The target was a DUF1858 domain-containing protein from the Terrabacteria group, possibly a single domain of it. Its site was a largely helical surface, combining hydrophobic side chains with charged ones.

Target sequence: MKKTIDLKMTVNEIVKAYPEVAEIMKELGFENITDPKMIATVGRFMTIEKGAAMKKIDLDKIKETFKERGFEIK

Starting antibody Fv: VH: QVQLVQSGAEVKKPGASVKVSCKASGYTFLDYGMHWVRQAPGQGLEWMGRIVTFVGKTKYAPRLQDRVTMTRDTSTSTVYMELSSLRSEDTAVYYCARFDFSYLTLDYWGQGTTVTVSS VL: DVVMTQSPLSLPVTLGQPASISCKSSQSLLLMKEPVSLNWFQQRPGQSPRRLIYEASTRASGVPDRFSGSGSGTDFTLKISRVEAEDVGVYYCMQISLDLSTFGQGTRLEIK

Here is the predicted structure of the unmutated complex.
Amino acid sequence: MKKTIDLKMTVNEIVKAYPEVAEIMKELGFENITDPKMIATVGRFMTIEKGAAMKKIDLDKIKETFKERGFEIK
Amino acid sequence: QVQLVQSGAEVKKPGASVKVSCKASGYTFLDYGMHWVRQAPGQGLEWMGRIVTFVGKTKYAPRLQDRVTMTRDTSTSTVYMELSSLRSEDTAVYYCARFDFSYLTLDYWGQGTTVTVSS
Amino acid sequence: DVVMTQSPLSLPVTLGQPASISCKSSQSLLLMKEPVSLNWFQQRPGQSPRRLIYEASTRASGVPDRFSGSGSGTDFTLKISRVEAEDVGVYYCMQISLDLSTFGQGTRLEIK
């Protein structure tokens, strides 16, 4: 079964669809946004692209990691 | 050591605008939001709106939506509230309060800014 | 819009006696589309508001344990087990969310 992430989705939307994404994001260096209370609140305004820019995390590395974990990126 | 320091008192004529600042220090500015609350003399607290600081997205009280604008300057860790078309009933003390997203609470408050609207 | 209604609006209390303030919401806070927290604030004469309780029952740091909050859904209560002179002021409940937030009207606590 193919899992798909749209880069326009918020962190809240992605984690609702695929709960394992919270741990993957934590491994990639996203810290507080992976807290369930933060996902339920600020995660409704955060996207992976915006978070990567804020934390200076390489977006290409993020895409590669998700592909390795079985996700297709739109 | 969290501090919210607001700009000084203002006296305005009806029809003018006022812009109140709230400078934050002692914490990571983008990790929190800000609410604005006002209090007319002898009256209760009235919620005006909030800003989600890292994206600049706002939500305003419906009564004020046509006249209020909230912005932030991330380089100075400052939030602004501007109220236009001032009326005598806008005479109040205006407060900023730090919005903790995890607990949905207002944990630190500014000292208040008195705005007087008189003809 | 969610309306928060406090009672009483004026609360004279004898020193050392308990006080209780009610806050009722026009809609259940458990059924809101967005997460919501019920908060209580104290405003002493001439001061900025100060947080007492968040998430309905969690006491903020530095708040004496004679203050307690309870309730869920539509009915919330702030209790002071033994009123002290420093407790004079106005108490506000507030429902807080990422959407609209609203205060109650306030309850003025006075020592009689």

All structures and effects on binding were computed with a model, not measured. Numbering runs sequentially along each chain; antibody residues are labelled heavy or light, and all others are the target's.

The first mutant, light Leu98→Ile, changed a CDR-L3 residue that lay against target Thr41 and Phe45. The modelled interaction got weaker, so the start remained the working design. No reliable pose emerged, but isoleucine's different shape may have fitted poorly.

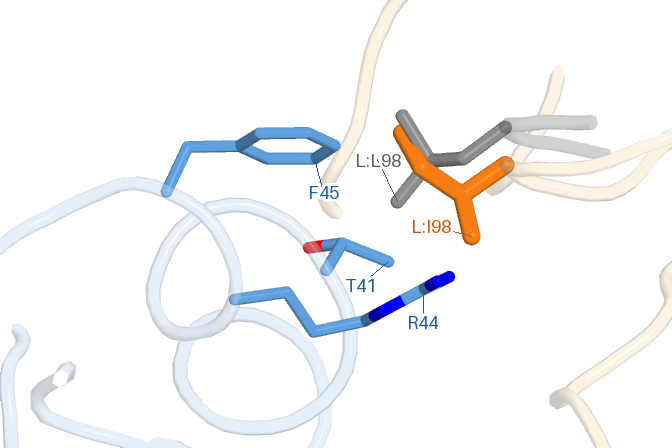
Light Leu98→Ile, with the old side chain gray, the new one orange, and target Thr41, Arg44 and Phe45 blue. These views use one predicted model apiece and draw its polar contacts as dashes; the text follows the consensus of the predictions, so the two can differ.

Heavy Val55→Ile/light Leu98→Gln altered the same leucine and a valine touching Phe45 and Lys50. The predicted loss was large, and the complex could not be placed with confidence. A polar amide may suit Phe45 poorly, though neither mutation was tested alone.

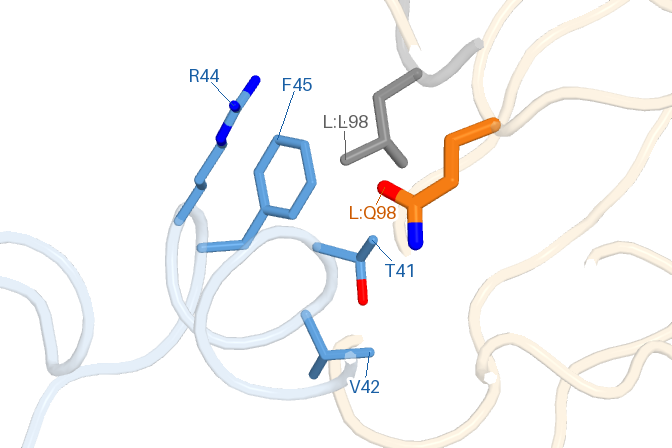
Light Leu98→Gln beside target Thr41, Val42, Arg44 and Phe45.

In CDR-H2, heavy Phe54→Tyr/Lys57→Asp replaced a ring nestled against Val42, Phe45, Met46 and Met54, and a lysine resting on Phe45. This pair came out behind in the prediction, with an uncertain pose. Either a hydroxyl or a carboxylate could be costly on so hydrophobic a patch.

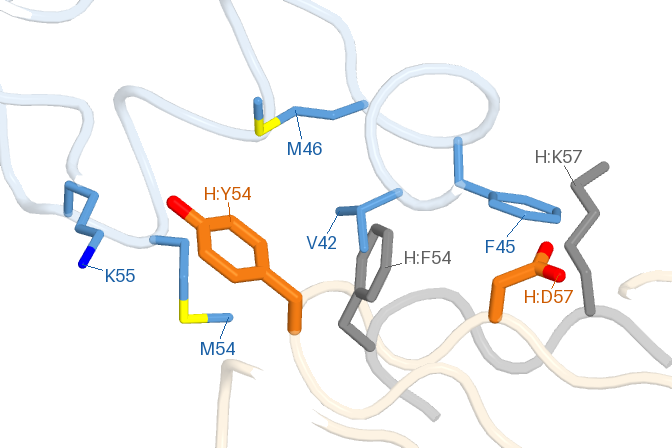
Heavy Phe54→Tyr/Lys57→Asp near target Val42, Phe45, Met46 and Met54.

Light Glu55→Asp shortened the CDR-L2 side chain that formed a salt bridge with Lys37. A predicted loss followed. No dependable structure was obtained, but the shorter acid may have struggled to reach the lysine.

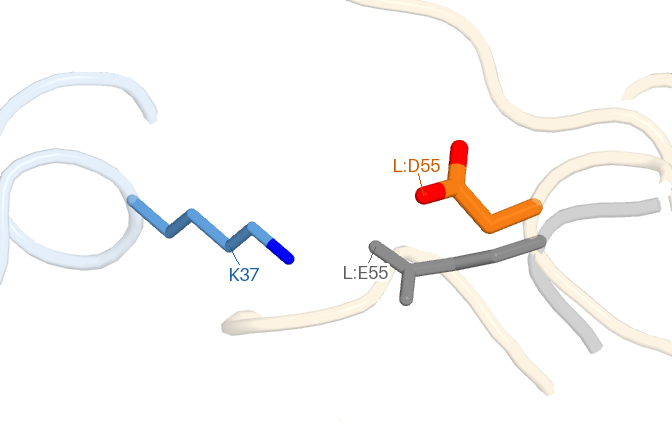
Light Glu55→Asp with target Lys37.

Heavy Ser102→Tyr enlarged a CDR-H3 residue that only grazed Asp35, Lys37 and Met38. The modelled interaction got stronger, and this became the working design. Tyrosine packed against all three and hydrogen-bonded to Asp35, probably filling space that serine had left empty. Elsewhere, light Pro35 met Thr41, while heavy Phe54 lost contact with Val42 and heavy Phe101 lost its backbone hydrogen bond to Thr41.

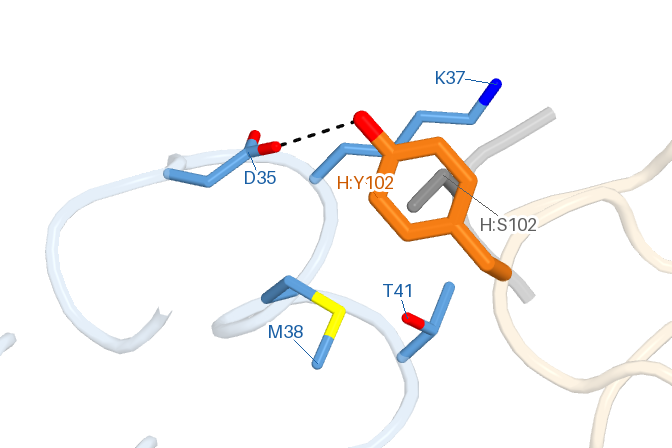
Heavy Ser102→Tyr among target Asp35, Lys37, Met38 and Thr41.

Heavy Leu30→Val trimmed a CDR-H1 residue that brushed Met54. The mutant fell behind in the prediction. Valine kept no consistent target contact, suggesting that it lacked the reach in this background.

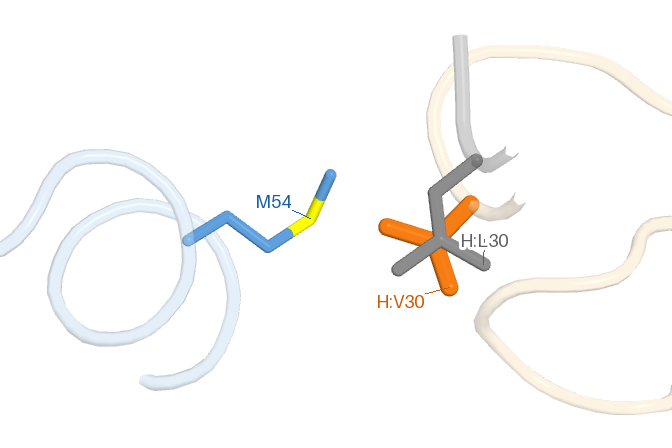
Heavy Leu30→Val with target Met54.

Heavy Phe99→Leu/light Glu34→Leu changed a CDR-H3 ring without steady target contact and a CDR-L1 glutamate salt-bridged to Arg44. The predicted gain was large, and both mutations were carried forward. Light Leu34 packed against Arg44, whereas heavy Leu99 also made no lasting contact. Heavy Phe54 regained Val42, and heavy Phe101 recovered its backbone bond to Thr41. Arginine offers nonpolar surface as well as charge, which may suit leucine, but the heavy mutation might equally have let CDR-H3 settle. Their contributions could not be separated.

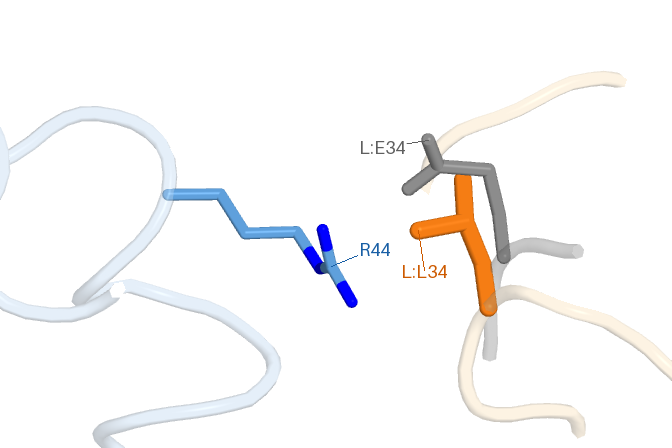
Light Glu34→Leu with target Arg44.

Heavy Tyr102→Trp replaced the ring that covered Asp35, Lys37 and Met38 and hydrogen-bonded to the aspartate. The modelled interaction weakened. Tryptophan touched Asn32, Asp35 and Met38 and made a backbone hydrogen bond with Lys37, but the bond to Asp35 disappeared. Thr41 also lost its bond to heavy Phe101 and its packing with heavy Leu104, so the bulkier ring probably disturbed the loop.

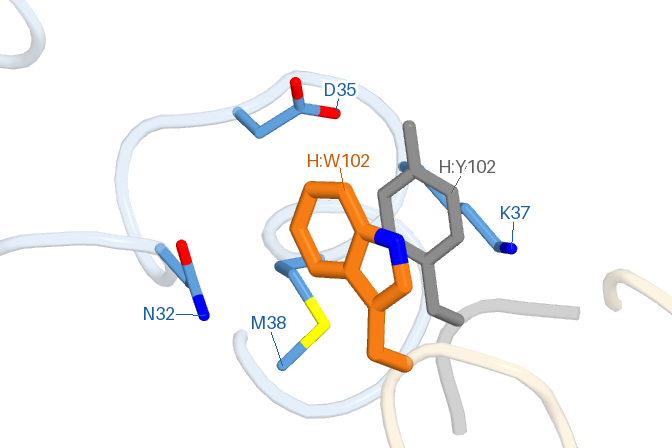
Heavy Tyr102→Trp among target Asn32, Asp35, Lys37 and Met38.

Heavy Phe101→Thr changed the residue that leaned on Val42 and made the backbone bond to Thr41. It came out far behind in the prediction, without a trustworthy pose. Although a backbone bond needs no particular side chain, the ring may have held the loop in position to make it.

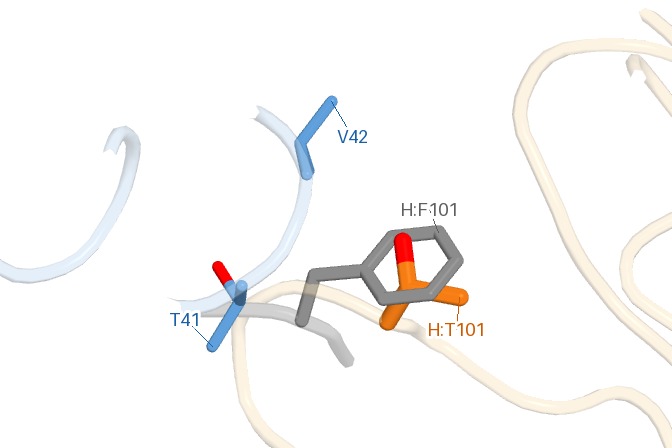
Heavy Phe101→Thr beside target Thr41 and Val42.

Heavy Tyr102→Phe removed just the hydroxyl from the residue hydrogen-bonded to Asp35. The result was a predicted loss. Phenylalanine still covered Asp35, Lys37 and Met38 but made no hydrogen bond, suggesting that the hydroxyl added something beyond the ring's packing.

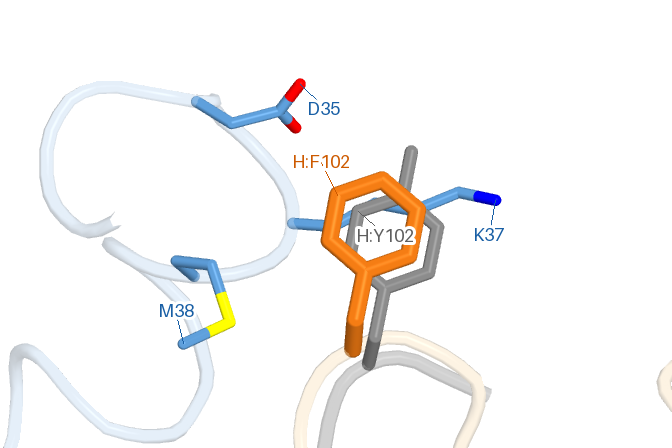
Heavy Tyr102→Phe among target Asp35, Lys37 and Met38.

Heavy Val52→Ile/Tyr102→Trp enlarged both a valine on Phe45 and the tyrosine bonded to Asp35. The modelled interaction became much weaker. Isoleucine still met Phe45, and tryptophan contacted Asp35 and Met38 with a backbone bond to Lys37, but the antibody shifted. Heavy Val55 left Phe45, and Thr41 again lost its heavy Phe101 bond and heavy Leu104 packing. Since tryptophan alone had cost less, isoleucine probably added crowding at Phe45.

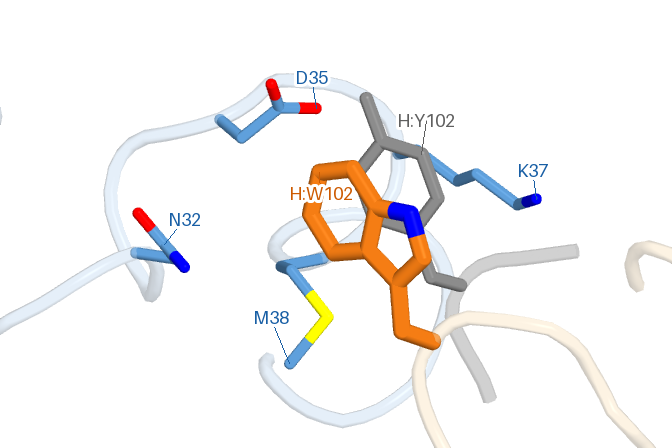
Heavy Tyr102→Trp near target Asn32, Asp35, Lys37 and Met38.

Heavy Leu30→Val was then tried on the current working design, where leucine again skimmed Met54. The prediction was essentially unchanged, and leucine was retained. Valine now packed against Met54, which may explain why it cost less than in the earlier background.

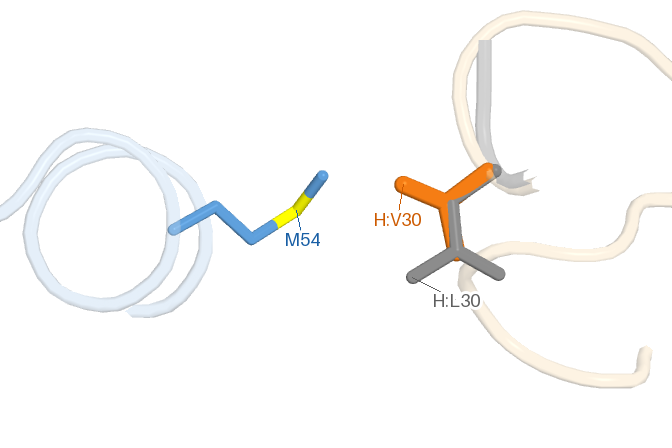
Heavy Leu30→Val beside target Met54.

Heavy Leu104→Tyr put an aromatic ring where leucine had rested on Thr41. A large predicted loss resulted. The pose was too uncertain to show why, though tyrosine may have been too bulky.

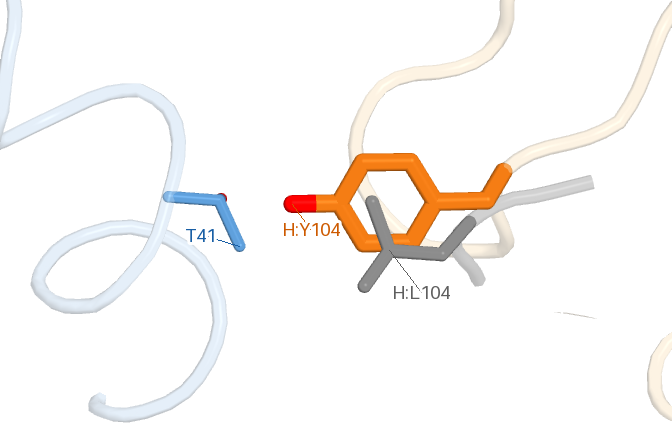
Heavy Leu104→Tyr with target Thr41.

Heavy Leu30→Val/Arg50→Ile changed residues in glancing contact with Met54 and Phe45, respectively. The prediction put this mutant behind. Valine packed against Met54, while isoleucine made no stable target contact. Because valine alone had been neutral here, replacing the arginine was the likelier cause, although its faint contact hardly explained the loss.

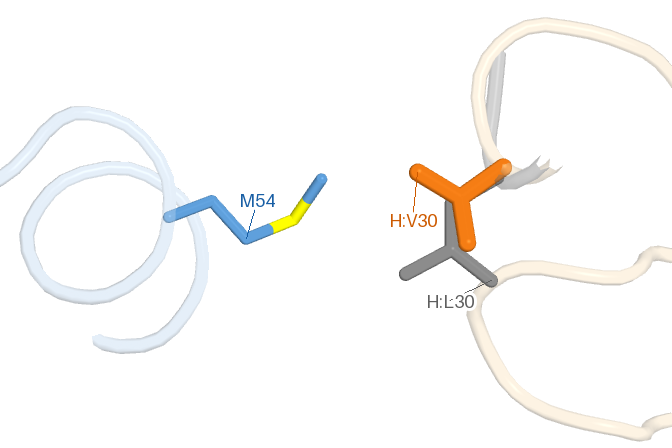
Heavy Leu30→Val near target Met54.

Light Leu34→Gln made the residue lying against Arg44 polar but left it uncharged. The two designs came out about level in the prediction, and leucine stayed. Glutamine only brushed Arg44, so close packing there appeared dispensable.

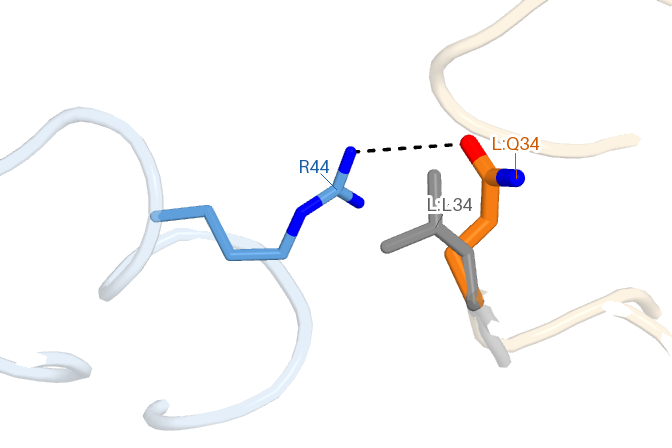
Light Leu34→Gln with target Arg44.

Light Leu98→Val shortened the side chain touching Thr41 and Phe45. It came out ahead in the prediction and was kept. Valine preserved both contacts, and heavy Phe101 gained packing on Thr41, although heavy Val55 lost Phe45. Given the results with isoleucine and glutamine, a side chain both smaller and nonpolar may have allowed a closer fit around Thr41.

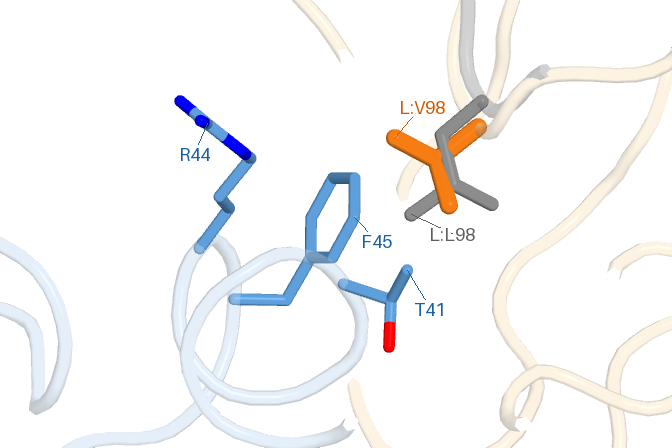
Light Leu98→Val beside target Thr41, Arg44 and Phe45.

The best design of the series carried heavy Phe99→Leu/Ser102→Tyr and light Glu34→Leu/Leu98→Val. It stood far ahead of the start in the prediction, with a confidently modelled interface.

Final Fv: VH: QVQLVQSGAEVKKPGASVKVSCKASGYTFLDYGMHWVRQAPGQGLEWMGRIVTFVGKTKYAPRLQDRVTMTRDTSTSTVYMELSSLRSEDTAVYYCARLDFYYLTLDYWGQGTTVTVSS VL: DVVMTQSPLSLPVTLGQPASISCKSSQSLLLMKLPVSLNWFQQRPGQSPRRLIYEASTRASGVPDRFSGSGSGTDFTLKISRVEAEDVGVYYCMQISVDLSTFGQGTRLEIK

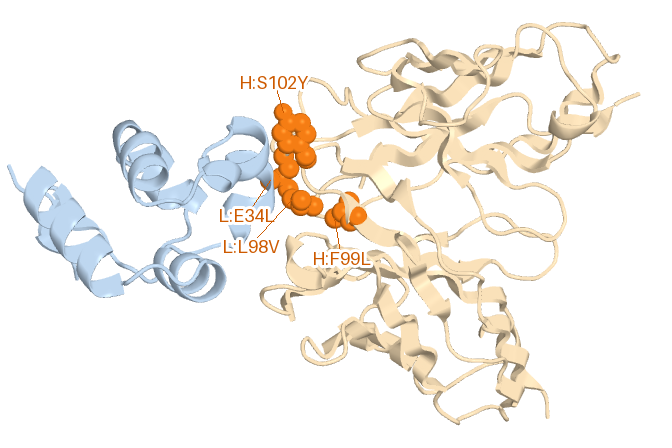
The final complex, with the target pale blue, the antibody pale orange and side chains differing from the start as orange spheres.

Overall, the predictions favored hydrophobic cover for Thr41, Val42, Phe45 and the nearby methionines. This came from phenylalanines at heavy 54 and 101, leucine at heavy 104, and compact valines at heavy 52 and light 98. Around Asp35 and Lys37, they preferred the reach of glutamate at light 55 and tyrosine at heavy 102, although the final model showed that tyrosine's packing without its hydrogen bond. Opposite Arg44, light 34 accepted either leucine or glutamine, and heavy Arg50 seemed worth keeping despite its marginal contact. The predictions argued against larger side chains at heavy 102 and 104, against losing the ring at heavy 101 and, less certainly, against adding bulk or polar groups around Phe45.